Client: My target is the ATP synthase epsilon chain from Eubacteriales, and I have a 94-residue minibinder.

Target sequence: MAEKSTNKVKFTVVTPYKNFFEKKVSSVILPTLDGEIGFMPGHTPLVLALKPGIVTVRIDDEISHFTVSEGYAEVGQHLVLAVCNAAESPEEIHVRWIREALDEANEDRKKILKIEDPDARAYALKEVDQKIARAKARIHLIELYGSDHQKERLVELELI

Starting design: MSKIVKEALKVFEKLEGKTNEEIVKIAKEEAEKLQKHIQKKKKNPDGPDSKETTKMIELWKTLVVVAAAAELGGTQKKLFKMLKKAKEKVKKKD

A model of the two together, with the target as the first chain:
């Protein structure tokens, strides 16, 4: 009797920059616009929008965490595919880059406020809000699961 | 417009009229090619993207989504609409 495929689902996370994750997992929790939603093998088909936040993956007794940016997930009976702009484990996060991203978003906001077309301005502000949300998700990941050094860097760079 | 973006747009045109099985294969191959070029351009995922890198990312996203939709049995009309919207978006930025 083959048991290996009935208790796990293939979870794949891809970004434009790399294939971040591809393993069979016991469960995954995704950050969605409707809140955190968990998936286990055999979930009914679903397509959903991802918001920046923490993904939690369980493989048997091992739990791991990483961030994803905004994107989409396609869920099937034997597959969960997340497509997003960025995904990072705690070890991959450079705290200085979070500081730089927030500073850049603040500068972009200043330029966007000068746009005369209200629809173009609103669209551009939405883009900036997504950048800020991505940065906040990475800060939260480090607060919960980062090294002591990373946590000290958050305070030093005034991110918390 | 870069040679890489122009070549990807030619692939989009070739996908019209293909079976879903062919679309999955071709779209995945082109997405992998674009990803390699995108990887070469950027170390910091939060840093700014060049205009050409932004176009490559848009095309990459479309190919990945189209391949997944084709794999799940999406209709030709839906797949073609996705491809056309992405082509227009990239050309508009040019």
């Amino acid at each position: 009797m083959a048991e290996k495929s009935t208790n796990k689902v293939k979870f794949t996370v891809v970004t434009p920059y790399k294939n971040f994750f591809e393993k069979k997992v016991s469960s995954v929790i995704l950050p969605t616009l409707d809140g955190e939603i968990g998936f286990m093998p055999g979930h009914t088909p679903l397509v959903l929008a991802l918001k920046p936040g923490i993904v939690t993956v369980r493989i048997d007794d091992e739990i791991s965490h990483f961030t994803v940016s905004e994107g989409y997930a396609e869920v099937g009976q034997h597959l969960v595919l997340a497509v997003c702009n960025a995904a990072e484990s705690p070890e991959e996060i450079h705290v200085r880059w979070i500081r730089e991203a927030l500073d850049e978003a603040n500068e972009d906001r200043k330029k966007i406020l000068k746009i005369e077309d209200p629809d173009a301005r609103a669209y551009a502000l939405k883009e900036v809000d997504q950048k800020i949300a991505r940065a906040k998700a990475r800060i939260h990941l480090i607060e919960l699961y980062g090294s002591d050094h990373q946590k000290e860097r958050l305070v030093e760079l005034e991110l918390i | 417009m870069s040679k890489i973006v122009k070549e990807a747009l030619k692939v989009f045109e070739k996908l019209e009229g293909k079976t879903n099985e062919e679309i999955v294969k071709i779209a995945k191959e082109e997405a992998e090619k674009l990803q390699k070029h995108i990887q070469k351009k950027k170390k910091n995922p939060d840093g700014p993207d060049s205009k050409e890198t932004t176009k490559m990312i848009e095309l990459w996203k479309t190919l990945v989504v189209v391949a997944a939709a084709a794999e799940l049995g999406g209709t030709q009309k839906k797949l073609f609409k996705m491809l056309k919207k992405a082509k227009e978006k990239v050309k508009k930025k040019d």

How does the design sit?

Consultant: All structures and binding changes here are computational predictions, not observations. The binder gathers around the target's P16 and Y17 loop. Binder Q35, I38, Q39, K42, D49 and I57 contact that loop, while binder W60 covers target V14, T15, P16 and V83. Binder D46 forms a salt bridge with target R134.

Client: What does the binder mutant N44V/P48K/W60S do?

Consultant: The modelled interface deteriorates sharply, and no reliable pose emerges. Binder N44 and P48 have no steady contacts to lose, so the likeliest cause is removing the large ring from helix 3. Serine is too small to cover that mostly nonpolar target patch.

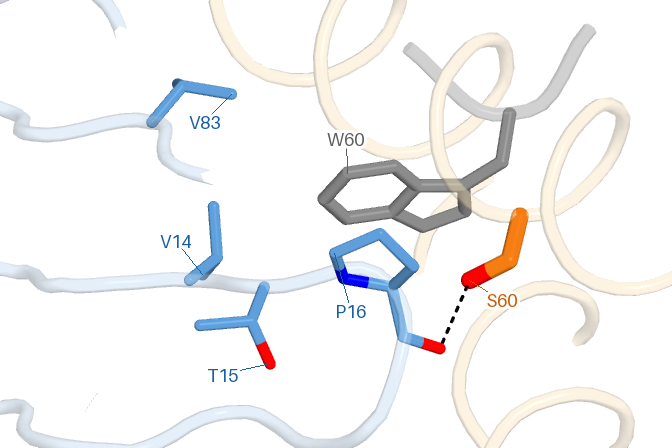
W60S with target V14, T15, P16 and V83, showing the old side chain in gray, the new in orange and target residues in blue. In every panel, a dashed line is a polar contact in that particular model; the text follows the consensus of the predictions, so the two can differ.

Client: And K42M/D46F/A68P, again from the start?

Consultant: Predicted affinity is far lower, and the pose shifts. Methionine still meets target Y17, but phenylalanine forfeits the salt bridge to target R134. Proline rests against target E74, yet lacks a backbone amide hydrogen and may distort helix 3.

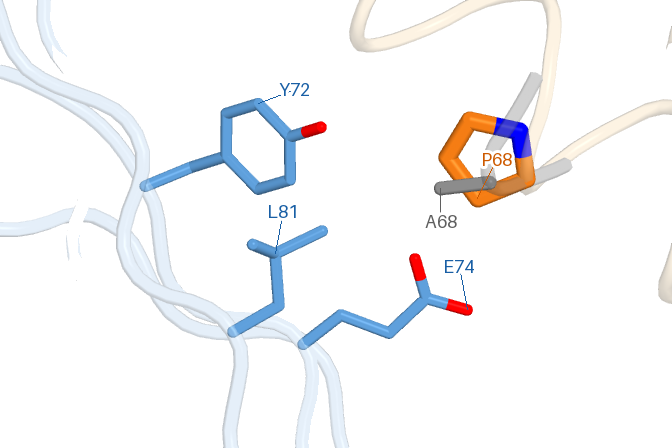
A68P with target Y72, E74 and L81.

Client: What about W60F/V65I/K93Q?

Consultant: The modelled interface improves, making this the running best. Phenylalanine keeps target V14, T15 and P16, though not V83. Further along helix 3, isoleucine reaches target Y72, where valine only grazes target E74. That added packing may help, while binder position 93 has no steady contact either way.

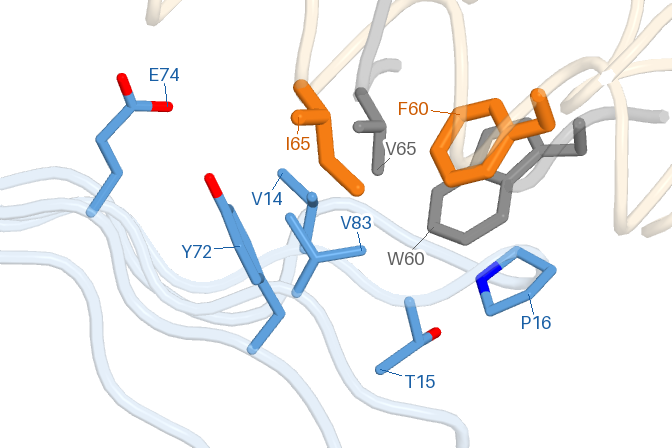
W60F/V65I with target V14, T15, P16, Y72, E74 and V83.

Client: Building on that, how does Q35N/I57V/E71Y fare?

Consultant: Predicted affinity is much lower, with no dependable placement. Binder Q35 hydrogen-bonds to target N19 and the T15 and K18 backbone, and binder I57 leans on target P16. Shortening both may put these partners out of reach. Binder E71 has only marginal contacts.

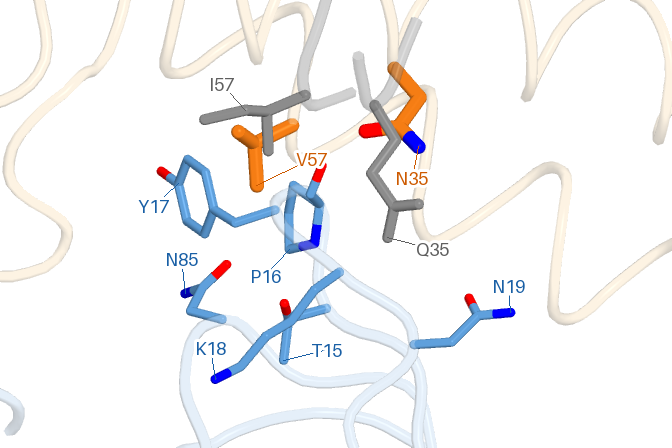
Q35N/I57V with target T15, P16, K18 and N19.

Client: What happens with Q35N/K42Y/F60Y?

Consultant: The modelled interface deteriorates badly. In a shifted pose, asparagine trades the glutamine's network for a hydrogen bond to the target's P16 backbone. Target Y17 loses its hydrogen bonds to binder positions 42 and 49, although binder Y60 still meets target T15 and P16. A looser hold on this loop may explain the result.

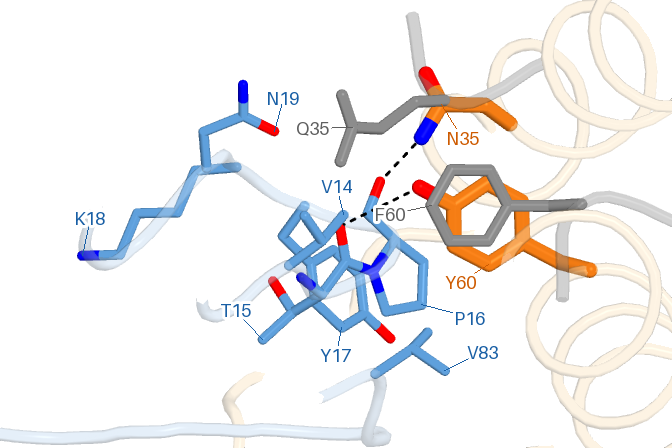
Q35N/F60Y with target V14 through N19 and V83.

Client: And E30L/I57Q/G74E?

Consultant: Predicted affinity is higher, and this mutant becomes the running best. Binder position 57 exchanges packing against target P16 for a hydrogen bond to Y17 and contact with N85, both suitable polar partners for an amide. The other replacements make no steady contact. As the pose shifts, binder Q35 and Q39 bond to the target's P16 backbone, while the bonds from binder Q35 to target N19 and binder K42 to target Y17 disappear.

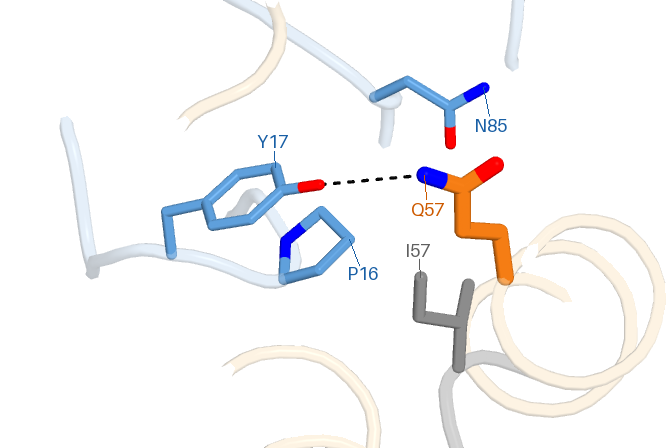
I57Q with target P16, Y17 and N85.

Client: What does Q35K/K42Q/K55Q do?

Consultant: The modelled interface improves, so these replacements join the running best. In the binder's loop, Q42 hydrogen-bonds to target Y17, which the lysine only brushes. Binder K35 keeps contact with target P16 but gives up the backbone hydrogen bonds, and position 55 has no steady partner. The new bond may contribute, though nothing isolates it.

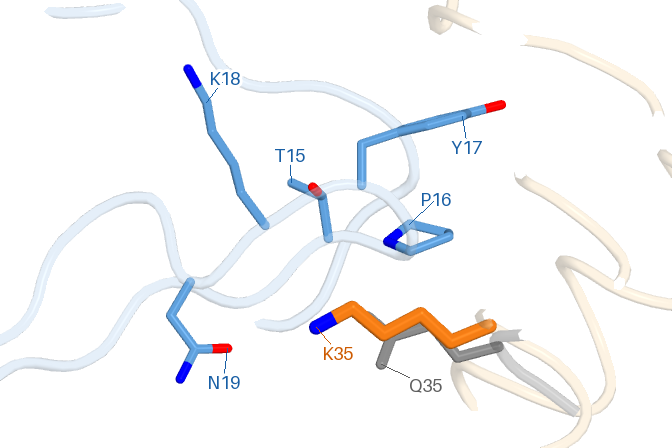
Q35K with target T15 through N19.

Client: How about N44H/V64P/A69S?

Consultant: Predicted affinity is lower, and the binder sits differently. Its position 64 leaves target V83 for E70 and G71, while positions 44 and 69 lose faint contacts. A proline inside helix 3 plausibly disturbs how that helix lies across the target's strands.

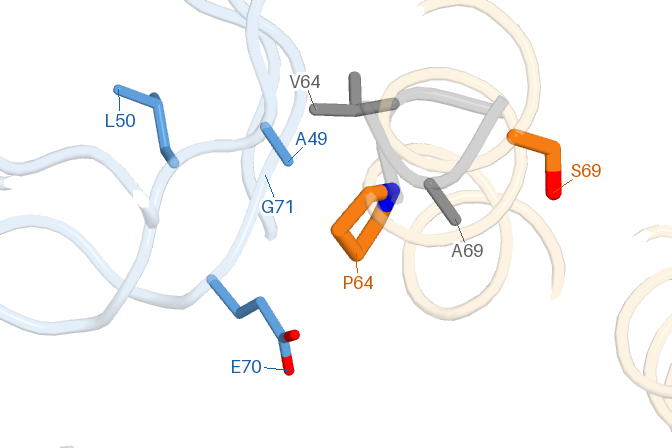
V64P/A69S with target A49, L50, E70 and G71, the old binder laid onto the new pose.

Client: And N44A/V64A/K78P?

Consultant: Here the modelled interface deteriorates greatly. Both alanines keep their predecessors' contacts, and proline loses only a glancing touch on target V47, so the contacts explain little. Proline may disrupt helix 4, and binder E74 now lies near the like-charged target E74.

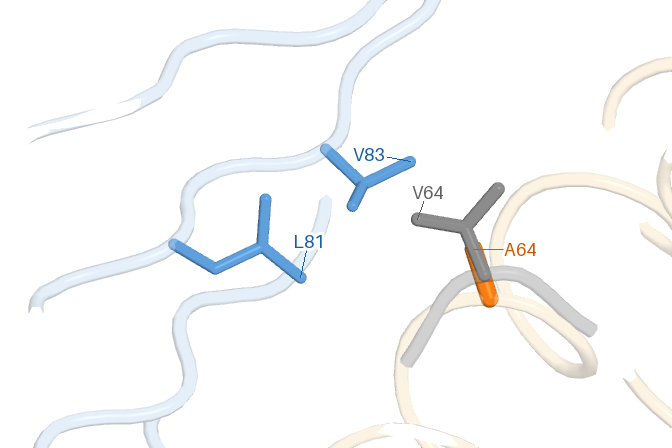
V64A with target L81 and V83.

Client: What comes of D49N/K61Y/I65S?

Consultant: Predicted affinity is far lower, and the pose becomes uncertain. In the running best, binder D49 pairs with target K131, while binder K61 and I65 both lie against target Y72 and V83. Removing a charge, inserting a bulky ring and shrinking a hydrophobic side chain could each hurt.

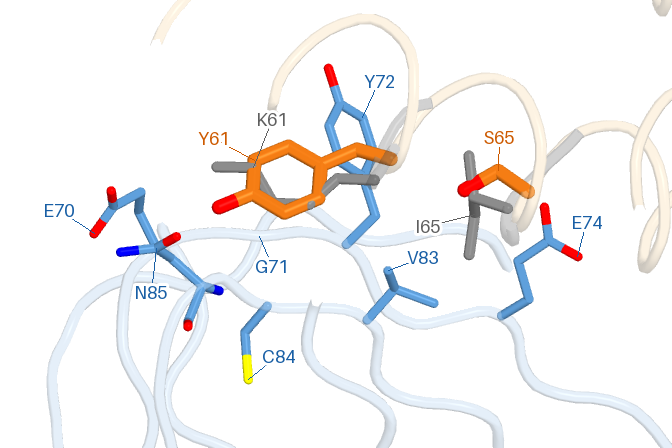
K61Y/I65S with target Y72, E74, V83, C84 and N85.

Client: What about I38R/E58D/F60Y?

Consultant: The modelled interface deteriorates severely, leaving no trustworthy pose. Arginine puts a charge where binder I38 nestles against target P16 and Y17. Aspartate may be too short to keep the hydrogen bond to target Y72, and tyrosine brings a hydroxyl to a largely nonpolar patch.

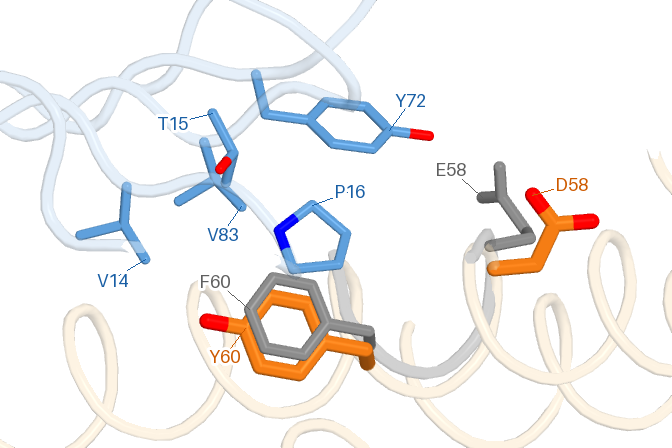
F60Y/E58D with target V14, T15, P16, Y72 and V83.

Client: And D46R/D49N/Q93K?

Consultant: This mutant's predicted affinity is lower. The binder's loop loses its salt bridges, from D46 to target R134 and R138 and from D49 to target K131. Arginine still touches target W97, and binder K93 gains a salt bridge to target E127, but that apparently cannot replace acids facing a basic helix.

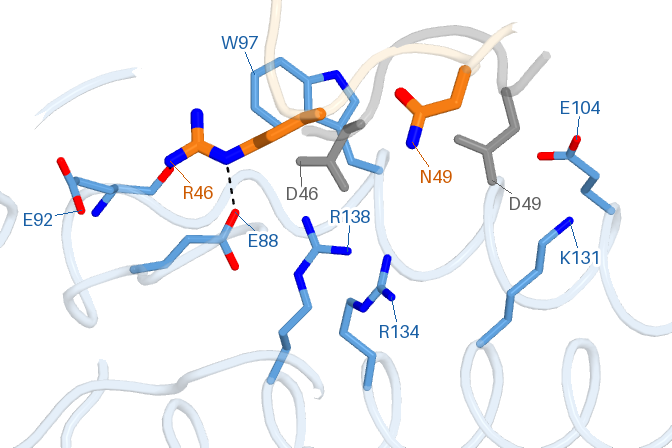
D46R/D49N with target W97, K131, R134 and R138.

Client: How does Q42V/D49W/K61F do?

Consultant: The modelled interface deteriorates markedly. Phenylalanine keeps the lysine's partners, and valine bonds to target Y17 through its backbone. Tryptophan, however, swaps the salt bridge to target K131 for contact with N85. The pose also shifts, separating binder I38 from target Y17 and binder D46 from target W97, which probably adds to the cost.

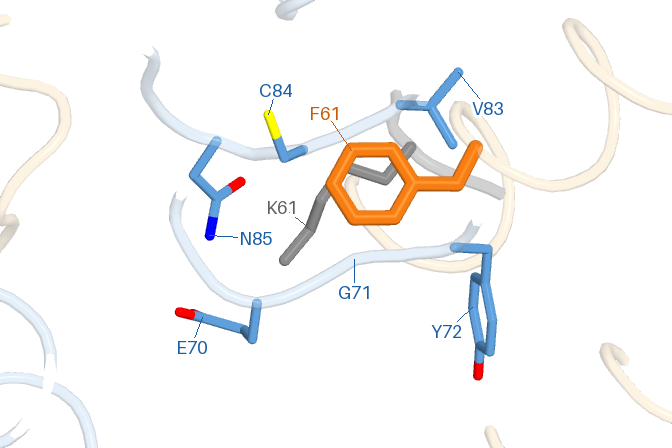
K61F with target Y72, V83, C84 and N85.

Client: What about Q39V/F60M/Q93H?

Consultant: Predicted affinity is much lower, with no convincing pose. Valine's side chain cannot reproduce the hydrogen bond from binder Q39 to the target's P16 backbone, and flexible methionine may fit less well than a flat ring. Binder Q93's bond to target E127 is also at risk.

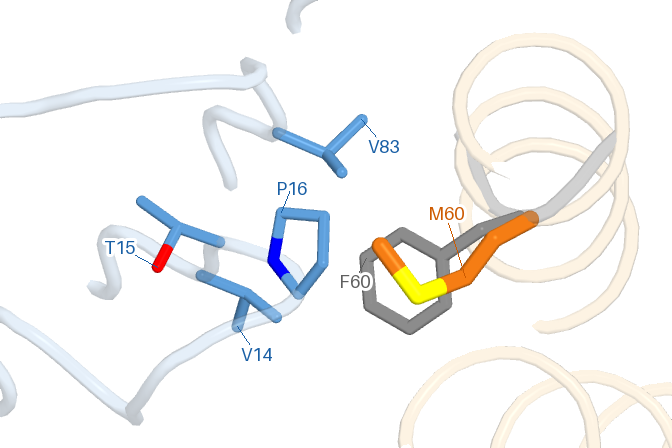
F60M with target V14, T15, P16 and V83, the mutant laid onto the earlier design's pose.

Client: And N44Q/D49K/E58G?

Consultant: The modelled interface deteriorates steeply. Lysine finds target E104 in place of K131, so a new salt bridge is evidently not enough. Glycine loses the hydrogen bond to target Y72 and may loosen helix 3, while binder P45 lets go of target Y17 and A86.

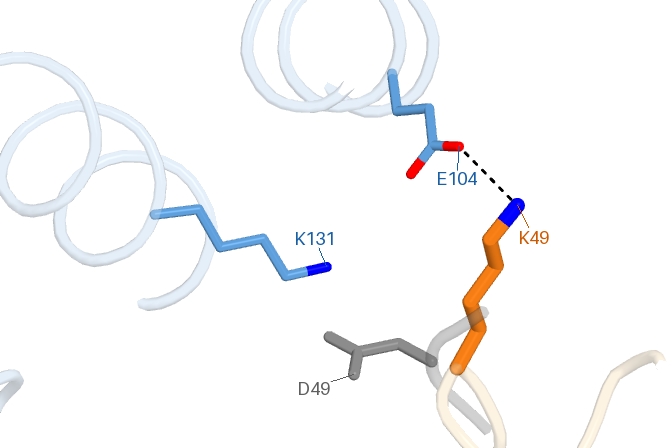
D49K with target E104 and K131.

Client: What does F60S/K61S/A68I give?

Consultant: Far lower predicted affinity, and no settled placement. The serines probably strip away much of helix 3's packing against the target's V14 to P16 and V83 to N85 stretches. Isoleucine may also crowd target E74.

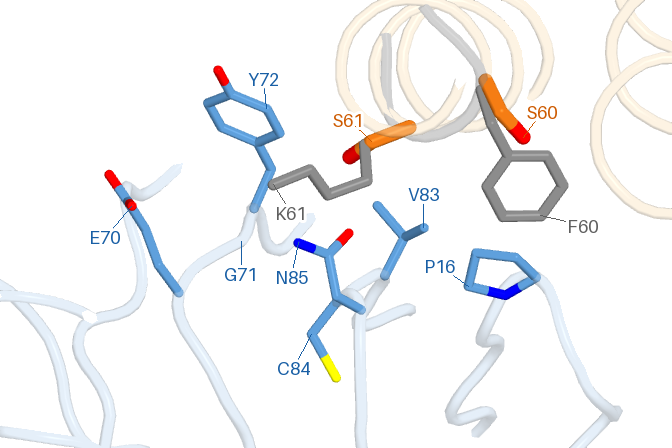
K61S/F60S with target P16, Y72, V83, C84 and N85, the mutant laid onto the earlier design's pose.

Client: How about K61W/L72P/Q93E?

Consultant: The modelled interface deteriorates heavily. Tryptophan adds contacts, including a hydrogen bond to target N85, but proline loses target E74 and L79, and glutamate loses the bond to target E127. Target R134 also switches from binder D46 to D49. The losses, perhaps with a distorted helix 3, seem to outweigh the gains.

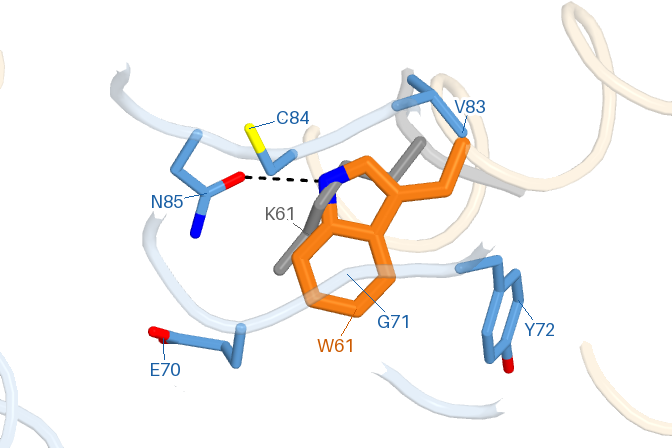
K61W with target E70, G71, Y72, V83, C84 and N85.

Client: And I38V/F60N/A69L?

Consultant: Predicted affinity is much lower, in a different pose. Asparagine abandons the phenylalanine's patch for target C84, valine loses target Y17 while reaching V14 and K18, and leucine finds no steady partner. Losing the aromatic anchor is a plausible cause.

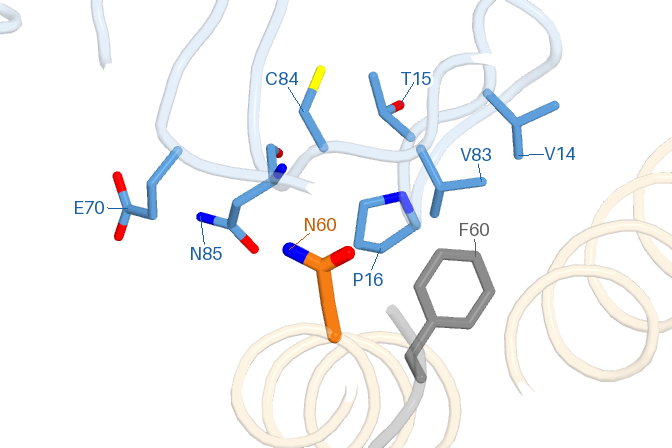
F60N with target V14, T15, P16, V83 and C84.

Client: Which design is best overall?

Consultant: The one combining W60F/V65I/K93Q, E30L/I57Q/G74E and Q35K/K42Q/K55Q. Its predicted affinity is far higher than the starting design's, and its interface is modelled with confidence.

Final design: MSKIVKEALKVFEKLEGKTNEEIVKIAKELAEKLKKHIQKKQKNPDGPDSKETTQMQELFKTLVIVAAAAELGETQKKLFKMLKKAKEKVKKQD

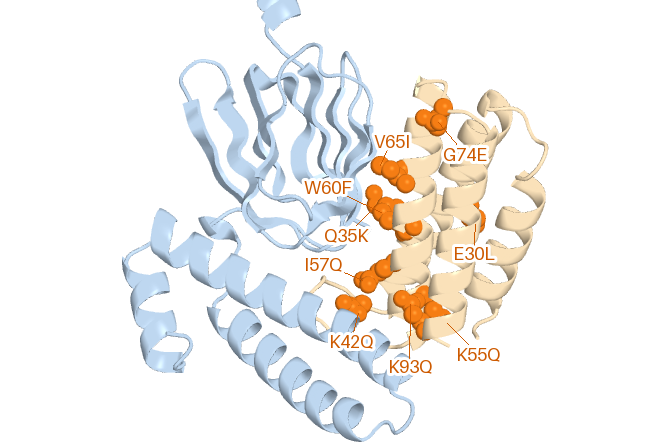
The final complex, with the target pale blue, the binder pale orange and side chains that differ from the start as orange spheres.

Client: So what does this target want from a binder?

Consultant: The replacements come in groups, so individual preferences are inferences. Around target P16 and Y17, the predictions favor nonpolar packing from binder I38 and F60, with hydrogen bonds from glutamines at 39, 42 and 57. Tryptophan is tolerated at binder position 60, but every mutant with serine, asparagine, methionine or tyrosine there fares far worse.

Across the target's strands, they favor an unbroken helix 3, with hydrophobic V64, I65 and L72, a small A68, a long, flexible K61, and E58 bonding to target Y72. Opposite target K131, R134 and R138, they favor acids at binder positions 46 and 49.

They argue against prolines in the binder's helices, neutralizing or reversing its loop acids, and putting small polar residues where helix 3 supplies the packing.